The site on this target, a ComF family protein from Weissella, is largely greasy. Methionines dominate it, joined by an isoleucine, a leucine and a phenylalanine, and spread over a helix and the loops beside it. Methionine side chains are flexible and nearly nonpolar, so they offer a binder plenty of surface but few fixed polar partners. Set among them are one acidic and one basic residue, each of which loses water when covered and so calls for a partner of opposite charge or some other polar contact. The problem is to cover the grease without stranding the charges.

The binder was a 64-residue minibinder that met this site mainly through its first and third helices. Every structure and every binding outcome reported here was computed from modelled complexes of the two proteins; none was measured.

Target sequence: MKCEACQNDFFKNWDLTTFIFNQIKYDSVICFECQEQFIKIGPNYCFGCGKYQTMSDMCIDCMSWMRKGQTLLQNRALYRYSQMMKWFFREYKFKGGYHLRTIFLGELETLIEAERMIVIIPIAANKLKQRGFNQTKGLLQDQTHGSNLLRCKQSFQTTQSQKSREQRIHTPQWFELNVDRSEVKGQMITLIDDIYTTGRTLYHAADCLYVAGAKNVNSITLVR
Starting binder sequence: MKKKKLEKLLKKLVKVFGKEEIKDYLKNPSKYGGDLKKVFEIFSKQMTIGAKELRKEMKKILKK

The two are predicted to dock like this:
């Protein structure tokens, strides 16, 4: 078979030895050598965003979020943004490569803590139409996992009842509740998204949930 | 704890919070009502160093 990343021929080996000593992967789409090019984040990472660091502390960007009045998100991430990860996102998100999701199935779930409500970051309706799927939901083994608490706002329609804080004078809120506030109040919530870049998406989502009365919001991403 | 690690941390804190706010927090931590207190609590927990000892070490570095 051909590796979809490097185009080299590789032997798809499925036997009991592979099963016993390796993680089971249904229908490998890339060769082992390409799979090894994804770079896992090691034990030293930023406490706020999860990015790789040479020592475990808080990066300047996360300190800046706290200085702006945000509750630290404490995002955990699995992988660094390598060249191989850039290839994956290009093929998966922008070229209709939905089958490539099998490379990472089940990995995000390893970070999910018990007794927390799971909220998958919603995809905007125009992007859903263009892409055909929610890219974050596609990375989950169990795609029924998660509560539908949030939806995307239209970017040009902001209600006055949602603009009560001064920290929002530069960036309109991106999300609104998709449920009654009573479904959120007092909840411990884990947000799931595909990539943490600046944190704006996740902090907008967290702020929406905190305004609704969530007790704690953290997050998980495939990449930081 | 290595002094070089704390010096790098202090540089980050100064860049984000400013030297005067850090001095204010270190001088009167119980009266401080800003976000720097929570940052120190996080570092104290993560570095397995008491909050009081962390503040003491930061005072020493800041005076140099």
């Amino acid at each position: 078979m051909k590796c979809e990343a490097c185009q080299n021929d590789f032997f798809k080996n499925w036997d009991l030895t592979t099963f016993i000593f390796n993680q089971i992967k249904y229908d490998s789409v890339i060769c082992f050598e390409c799979q090894e090019q994804f770079i896992k984040i090691g034990p030293n990472y930023c406490f706020g965003c999860g990015k790789y660091q040479t020592m475990s502390d808080m990066c300047i960007d996360c300190m800046s979020w706290m200085r702006k009045g945000q509750t630290l998100l404490q995002n955990r991430a699995l992988y660094r943004y390598s060249q191989m990860m850039k290839w994956f996102f290009r093929e998966y998100k922008f070229k209709g490569g939905y089958h490539l999701r099998t490379i990472f199935l089940g990995e995000l779930e390893t970070l999910i803590e018990a007794e927390r409500m799971i909220v998958i970051i919603p995809i905007a309706a125009n992007k859903l139409k263009q892409r055909g799927f929610n890219q974050t939901k596609g990375l989950l083994q169990d795609q029924t996992h998660g509560s539908n608490l949030l939806r995307c706002k239209q970017s040009f329609q902001t209600t006055q009842s949602q603009k009560s804080r001064e920290q929002r004078i530069h960036t309109p809120q991106w999300f609104e509740l998709n449920v009654d506030r009573s479904e959120v109040k007092g909840q411990m919530i884990t947000l799931i998204d595909d990539i943490y870049t600046t944190g704006r998406t996740l902090y907008h989502a967290a702020d929406c949930l905190y305004v609704a009365g969530a007790k704690n919001v953290n997050s998980i991403t495939l990449v930081r | 704890m290595k002094k070089k690690k704390l010096e790098k941390l202090l540089k980050k804190l100064v860049k984000v919070f400013g030297k005067e706010e850090i001095k204010d927090y270190l001088k009167n931590p119980s009266k401080y009502g800003g976000d720097l207190k929570k940052v120190f609590e996080i570092f104290s927990k993560q570095m397995t160093i008491g909050a009081k000892e962390l503040r003491k070490e930061m005072k020493k570095i800041l005076k140099k």

In the first round, one swap was made in helix 1 of the binder: Lys12 to Phe. Lys12 formed a salt bridge with the target's Asp57 and lay against the target's Ile60 and Met63. Once the swap was made, the binder was predicted to grip the target far more loosely than the baseline did, so the starting design was kept. The model could not place the variant reliably, which leaves no new contacts to read. A likely reason is that phenylalanine carries no charge with which to answer Asp57.

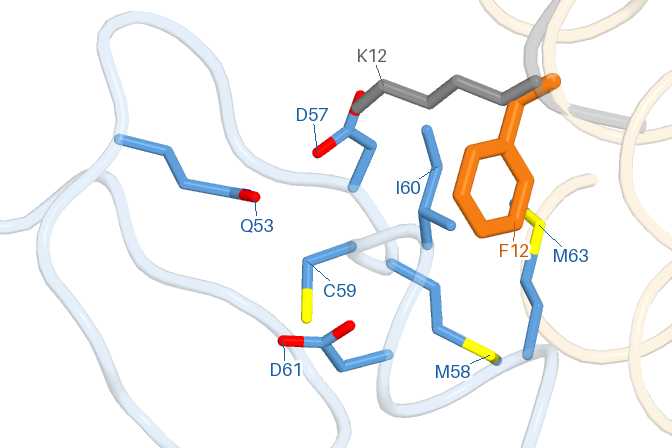
Close-up of Lys12 to Phe laid onto the earlier design's pose, with the old side chain gray, the new one orange and the target's residues, including Asp57, Ile60 and Met63, blue. Only one of the repeated predictions is pictured each time, with dashes for its possible hydrogen bonds; the discussion ignores those that don't recur across predictions.

The next round paired two swaps, Phe17 to Val in helix 1 and Asp35 to Gly in helix 3. Phe17 had rested on the target's Arg67, and Asp35 on the target's Met66. For this pair, the model expected binding to fall sharply, and the baseline stood. Again no trustworthy placement emerged. Both swaps removed side-chain bulk, which may have cost contact, but the round cannot say which of them did the harm.

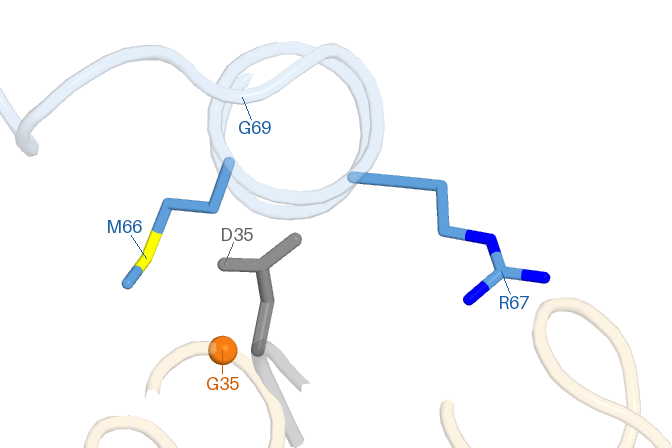
Close-up of Asp35 to Gly laid onto the earlier design's pose, with the target's Met66, Arg67 and Gly69.

Leu9 to Met followed, in helix 1. Leu9 sat at the rim of the interface, with only marginal contact to the target's Met63. Under this variant, interaction with the target was predicted to be favoured, and the design with Met9 became the baseline. The new side chain made an equally slight contact, now with the target's Asp57, while the binder's Phe43 let go of that same residue. Contacts this thin do not explain the gain.

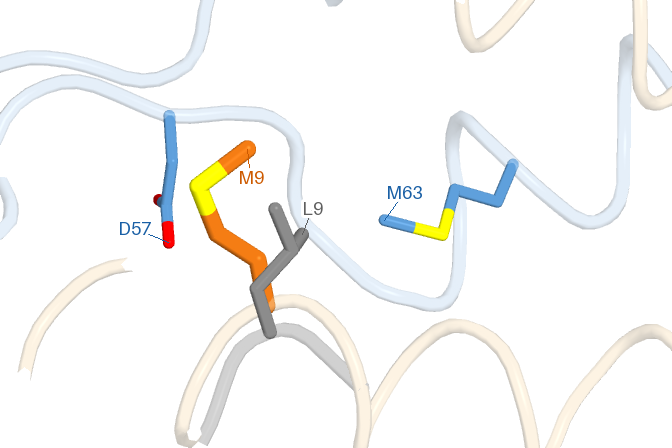
Close-up of Leu9 to Met, with the target's Asp57 and Met63.

Another round changed Val16 to Lys in the middle of helix 1. Val16 was packed against the target's Ile60 and Met63. With Lys16 in place, predicted binding fell steeply, and the baseline was unchanged. The model found no dependable pose for the variant. The probable cause is a charged side chain put where a small nonpolar one had faced nonpolar neighbours, with the target's positively charged Arg67 also close by.

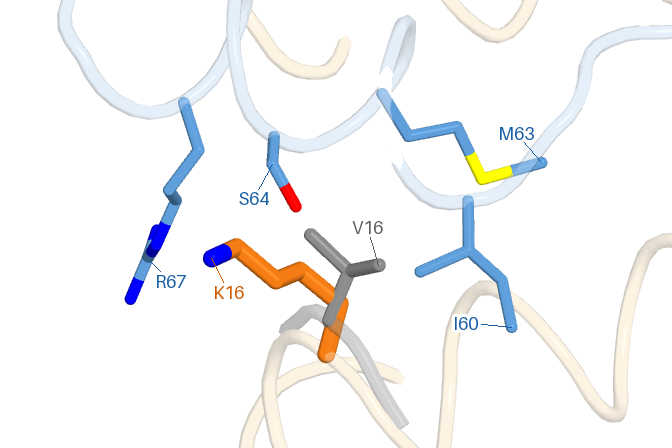
Close-up of Val16 to Lys laid onto the earlier design's pose, with the target's Ile60, Met63, Ser64 and Arg67.

Two swaps were then made together, Lys12 to Arg in helix 1 and Gln46 to His in helix 3. Lys12 held its salt bridge to the target's Asp57 and its contacts with Ile60 and Met63; Gln46 lay against the target's Phe47. With both in place, the binder was predicted to underperform the baseline, which was retained. Neither new side chain could be placed with confidence. Arginine keeps the positive charge of lysine, so loss of charge at position 12 is not the explanation, and the contacts do not supply another.

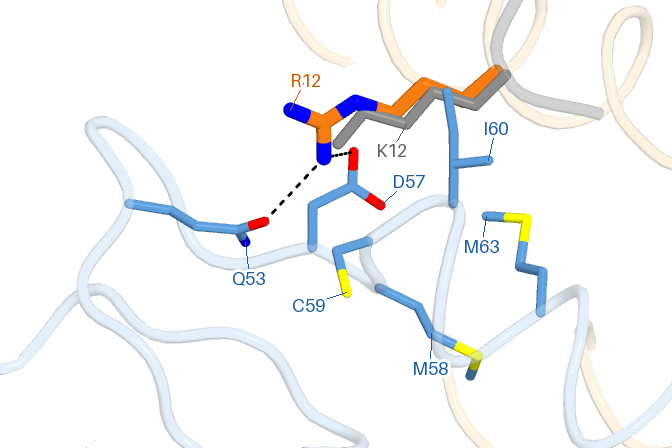
Close-up of Lys12 to Arg, with the target's Asp57, Met58, Ile60 and Met63.

The following round took Asp35 to Glu in helix 3, where Asp35 touched only the target's Met66. Due to this swap, the predicted interaction was reinforced, and Glu35 passed into the baseline. The new side chain kept Met66 and added contacts with the target's Arg67 and Gly69, while the backbone of the binder's Val16 gained a hydrogen bond to Arg67. Glutamate has the same charge as aspartate on a longer side chain, which probably let it approach the oppositely charged Arg67.

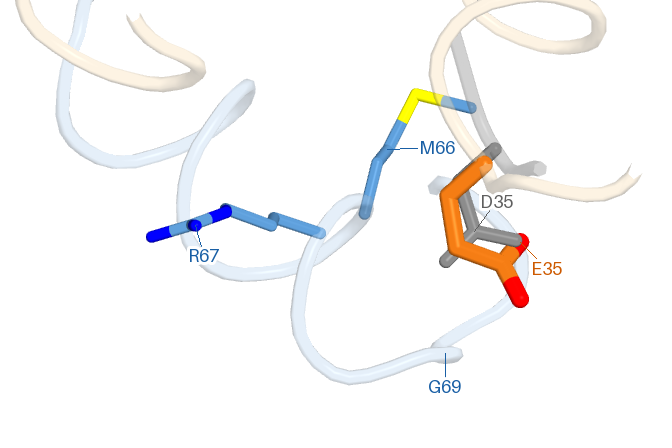
Close-up of Asp35 to Glu, with the target's Met66, Arg67 and Gly69.

Lys12 to Arg was then made again, this time alongside Gln46 to Arg. The old residues had the same partners as before: Asp57, Ile60 and Met63 for Lys12, and Phe47 for Gln46. Once both swaps were made, the binder was predicted to grip the target about as tightly as the baseline did, and the baseline was kept. Arg12 preserved the salt bridge and the nonpolar contacts and added a hydrogen bond to the backbone of the target's Met58. Arg46 stayed on Phe47 and reached the target's Gln74 with another. The added polar contacts may have done little more than repay the cost of stripping water from two arginines.

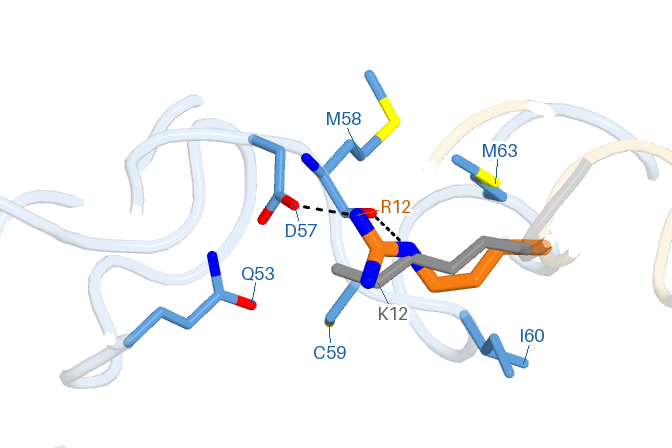
Close-up of Lys12 to Arg, with the target's Asp57, Met58, Ile60 and Met63.

Two helix 3 swaps came next, Glu35 to Pro and Phe43 to His. Glu35 touched the target's Met66, Arg67 and Gly69; Phe43 was packed on the target's Phe47, Met58 and Met63. For this pair, the model expected binding to rise, and both residues joined the baseline. Pro35 kept only Met66. His43 lost Met63 but touched Asp57, Phe47 and Met58, with a hydrogen bond to the backbone of Met58. Elsewhere in the binder, Lys38 reached Met66, while Ile42 and Met47 both reached Phe47; Lys5 gave up a hydrogen bond to the backbone of the target's Ser56. Histidine can offer both a ring and a polar contact, which may suit this mixed spot, but the gain belongs to the pair and cannot be divided.

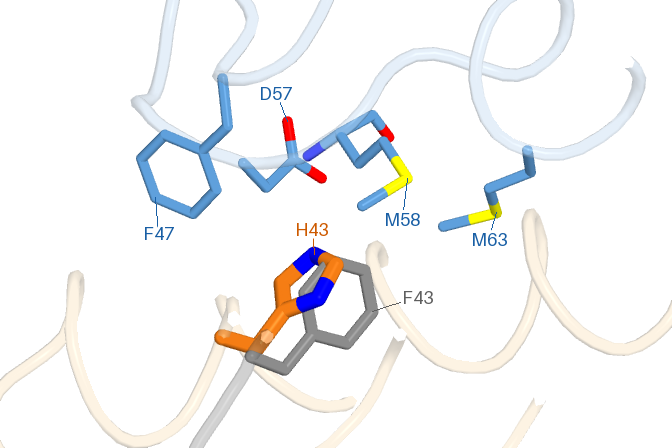
Close-up of Phe43 to His, with the target's Phe47, Asp57, Met58 and Met63.

Leu13 to Ala, in helix 1, trimmed a residue packed against the target's Met63. Under this variant, interaction with the target was predicted to be unaffected, and the baseline stayed. Ala13 still touched Met63. The binder's Pro35 gained contact with Arg67 and its Val39 with Met63, while its Met47 came away from Phe47. These small shifts may have made up for the lost bulk.

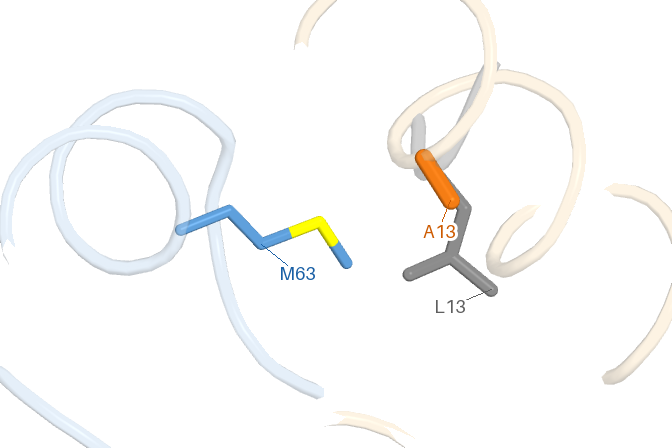
Close-up of Leu13 to Ala, with the target's Met63.

Phe17 to Tyr returned to helix 1, where Phe17 lay against the target's Arg67. With Tyr17 in place, predicted binding fell, and the baseline held its position. The new residue kept Arg67, added contact with Met63 and formed a hydrogen bond to the backbone of Met63. On contacts alone this should not have been worse; one possibility is that the added hydroxyl cost more water than its hydrogen bond returned.

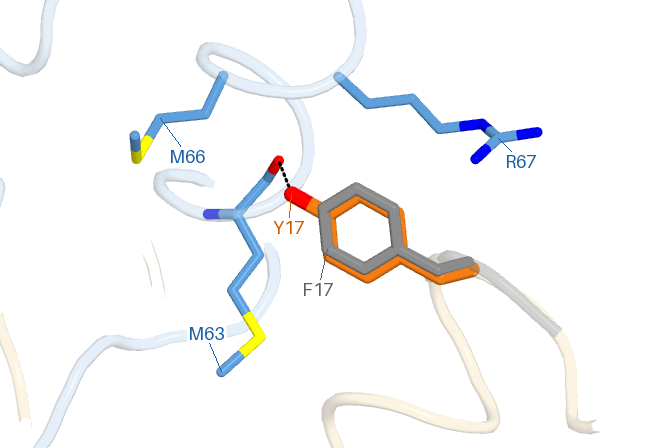
Close-up of Phe17 to Tyr, with the target's Met63, Met66 and Arg67.

Lys12 to His tested the same helix 1 position as before, with Lys12 still bridging to the target's Asp57 and resting on Ile60 and Met63. With His12 in place, the binder was predicted to underperform the baseline, which went forward unaltered. His12 kept the two nonpolar contacts and made a hydrogen bond to the backbone of Met58, but it lost the salt bridge. The binder's Lys8 took up a salt bridge to Asp57, and its Glu21 formed one with Arg67. Meanwhile, Val16 lost its backbone hydrogen bond to Arg67, and His43 lost both Asp57 and the backbone of Met58. Histidine is mostly uncharged near neutral pH, so it was probably a poorer partner for Asp57 than lysine.

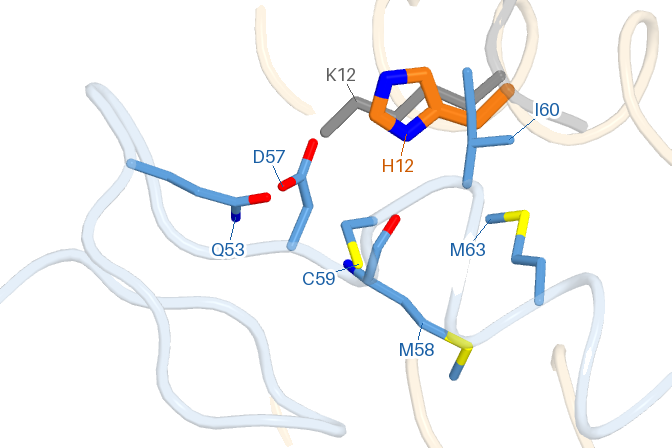
Close-up of Lys12 to His, with the target's Asp57, Met58, Ile60 and Met63.

Gln46 to Phe placed an aromatic ring in helix 3 where glutamine had touched the target's Phe47. Due to this swap, the predicted interaction was left undisturbed, and the baseline remained. Phe46 kept Phe47 and added the target's Gln74, but the binder's neighbouring Met47 lost its own contact with Phe47. One contact gained against one lost is consistent with no net change.

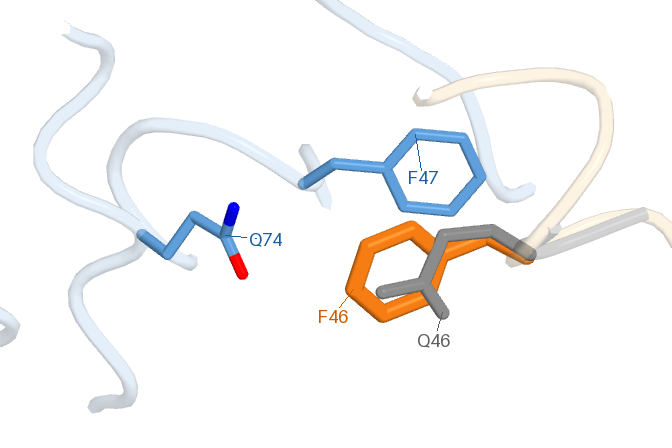
Close-up of Gln46 to Phe, with the target's Phe47 and Gln74.

Lys5 to Arg and Lys8 to Arg were made together in helix 1, where both lysines lay against the target's Met55. Once they were made, the binder was predicted to grip the target about as tightly as the baseline did, and the baseline was not replaced. Arg5 stayed on Met55 and formed a hydrogen bond to the backbone of Ser56. Arg8 left Met55 for a hydrogen bond to Thr54 and a salt bridge to Asp57. The binder's Lys12 gained a hydrogen bond to the backbone of Met58, and His43 lost contact with Asp57. Since Lys12 already answered the charge of Asp57, a second positive partner may have added little.

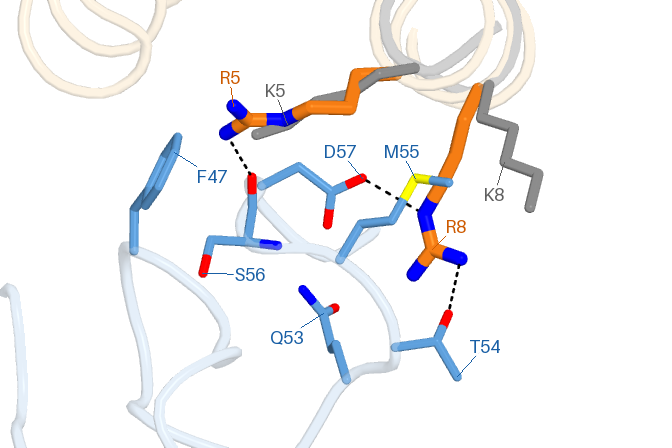
Close-up of Lys5 to Arg and Lys8 to Arg, with the target's Thr54, Met55, Ser56 and Asp57.

A further helix 3 pair was Ile42 to Val and His43 to Ile. Ile42 touched the target's Phe47, Met58, Met66 and Leu72; His43 touched Phe47, Asp57 and Met58 and was hydrogen-bonded to the backbone of Met58. For this pair, the model expected binding to hold, and the baseline was carried on. Val42 kept only Met58 and Met66, and Ile43 made no lasting contact with the target. In partial exchange, the binder's Met9 touched Asp57, Lys12 bonded to the backbone of Met58, and Glu21 bridged to Arg67, although Val16's backbone bond to Arg67 and Lys38's contact with Met66 were lost. The new polar contacts may have offset the losses.

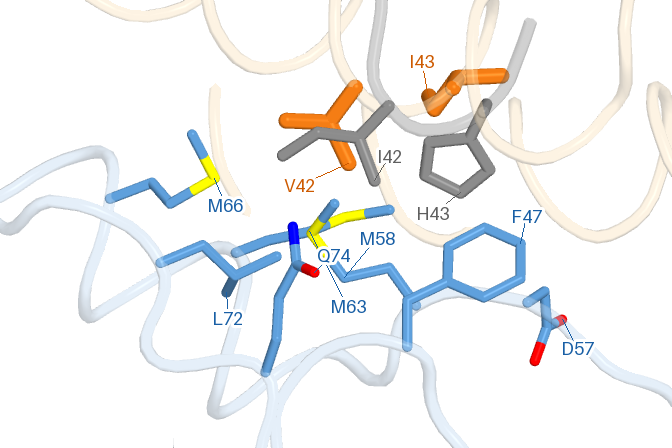
Close-up of Ile42 to Val and His43 to Ile, with the target's Phe47, Asp57, Met58, Met66 and Leu72.

Lys5 to Leu in helix 1 was paired with Gln46 to Asn in helix 3. Lys5 lay on the target's Met55 and Gln46 on its Phe47. Under this double variant, interaction with the target was predicted to be unaffected, and the baseline did not change. Leu5 kept Met55 and also touched Asp57; Asn46 kept Phe47. The old contacts survived both swaps, which fits the level result.

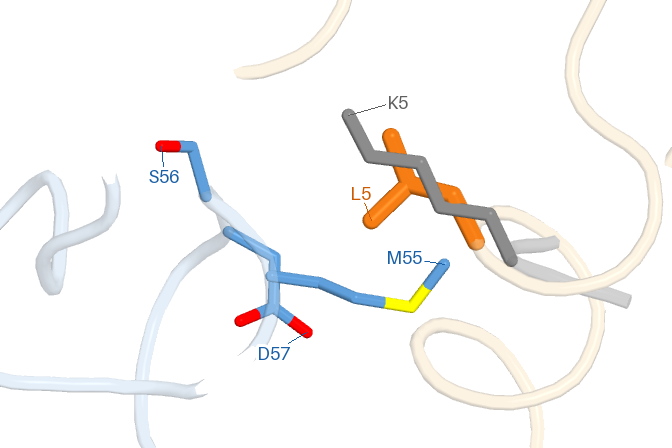
Close-up of Lys5 to Leu, with the target's Met55, Ser56 and Asp57.

Pro35 to Tyr put a large aromatic residue near the start of helix 3, where Pro35 touched the target's Met66. With Tyr35 in place, predicted binding fell, and Pro35 was retained. The tyrosine touched Met66, Arg67 and Gly69, while the binder's Phe17 gained Met63 and its Val39 gained Met58. More contact came with a poorer prediction, and nothing in the contacts accounts for it.

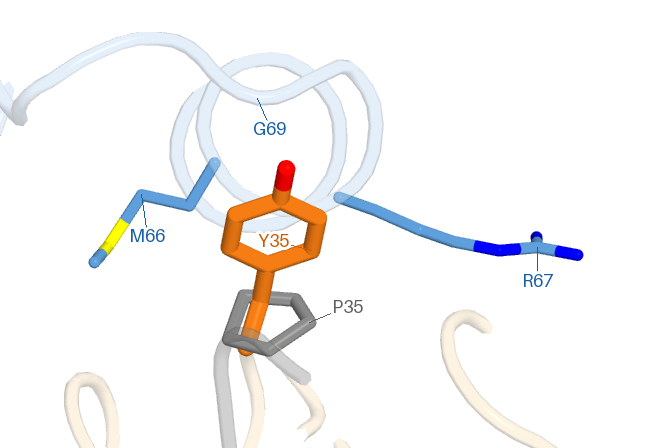
Close-up of Pro35 to Tyr, with the target's Met66, Arg67 and Gly69.

Lys5 to His in helix 1 was combined with His43 to Tyr in helix 3. Lys5 lay on the target's Met55; His43 touched Phe47, Asp57 and Met58 and was hydrogen-bonded to the backbone of Met58. With both in place, the binder was predicted to outbind the baseline, and it became the new one. His5 kept Met55 and added hydrogen bonds to Asp57 and to the backbone of Ser56. Tyr43 kept all the contacts of His43, then added Met63 and a hydrogen bond to Asp57. Lys12 also gained a hydrogen bond to the backbone of Met58. Tyrosine joins a broad ring to a polar hydroxyl, which probably suits a spot with both methionines and an aspartate, though the two swaps were not separated.

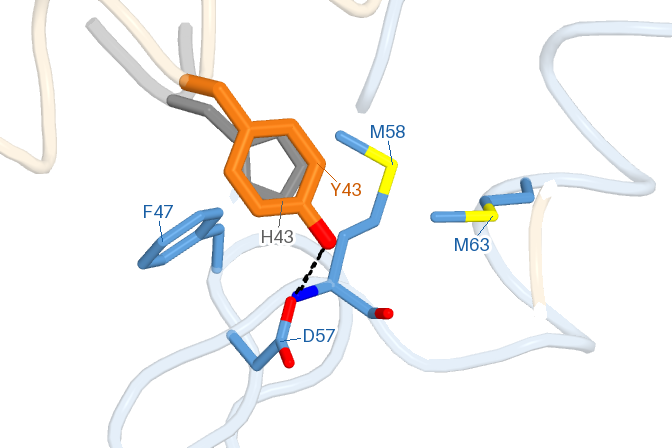
Close-up of His43 to Tyr, with the target's Phe47, Asp57, Met58 and Met63.

Ile42 to Val was then made alone in helix 3, with Ile42 touching the target's Phe47, Met58, Met66 and Leu72. Due to this swap, the predicted interaction was again undisturbed, and the baseline kept Ile42. Val42 held Met58 and Leu72 but lost Phe47 and Met66. The loss of one methylene group is a small change in nonpolar bulk, which may be why it was tolerated.

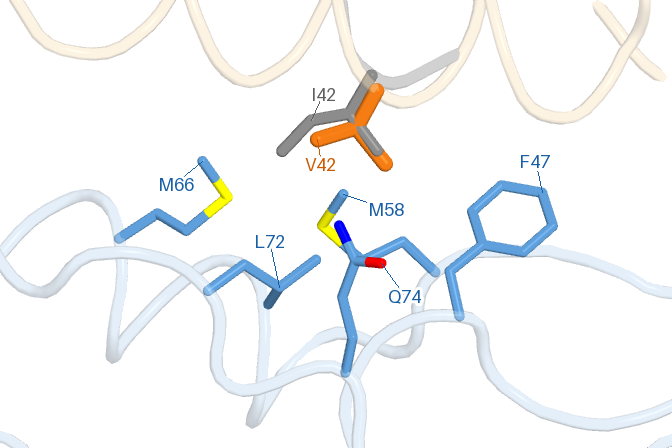
Close-up of Ile42 to Val, with the target's Phe47, Met58, Met66 and Leu72.

The best design overall was therefore the one carrying His5, Met9, Pro35 and Tyr43. It was predicted to bind far better than the starting design, with a confidently modelled interface.

Best binder sequence: MKKKHLEKMLKKLVKVFGKEEIKDYLKNPSKYGGPLKKVFEIYSKQMTIGAKELRKEMKKILKK

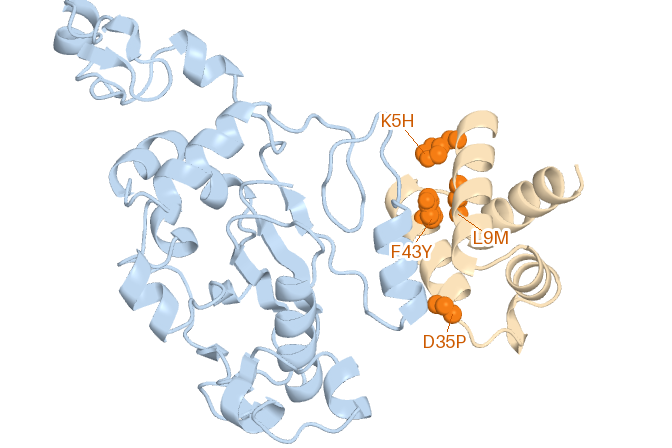
The whole final complex, with the target pale blue, the binder pale orange and the side chains that differ from the start shown as orange spheres.

Taken together, the predictions favor a binder that covers the target's methionines with nonpolar side chains and meets Asp57 with positive charge and hydrogen bonds. Position 12 carries much of this. Lysine served best there; arginine held level in one pairing and did worse in another, while histidine and phenylalanine were both predicted to weaken binding. Position 16 favors a compact nonpolar residue against Ile60 and Met63, and lysine there should be avoided. Position 17 favors phenylalanine beside Arg67: tyrosine was predicted to be worse, and valine appeared only in a pair that failed badly.

At position 43, the predictions lean toward a ring that can also form hydrogen bonds, as histidine and then tyrosine did, although each arrived with a second swap and isoleucine held level in a pair. Position 35 accepted glutamate on its own and proline as part of a pair, but not tyrosine, so added contact with Met66 and Arg67 is no guarantee of a gain. Histidine at position 5 came with an improvement it shares with Tyr43, whereas arginine and leucine there, each in a pair, brought no change. Methionine at position 9 helped for reasons the contacts leave open.

Other positions were more forgiving. Alanine at 13 and valine at 42 were predicted to cost little, and position 46 tolerated phenylalanine alone, and arginine or asparagine in pairs. What the predictions most clearly advise against is removing the positive charge opposite Asp57 or placing one among the nonpolar residues around Ile60 and Met63.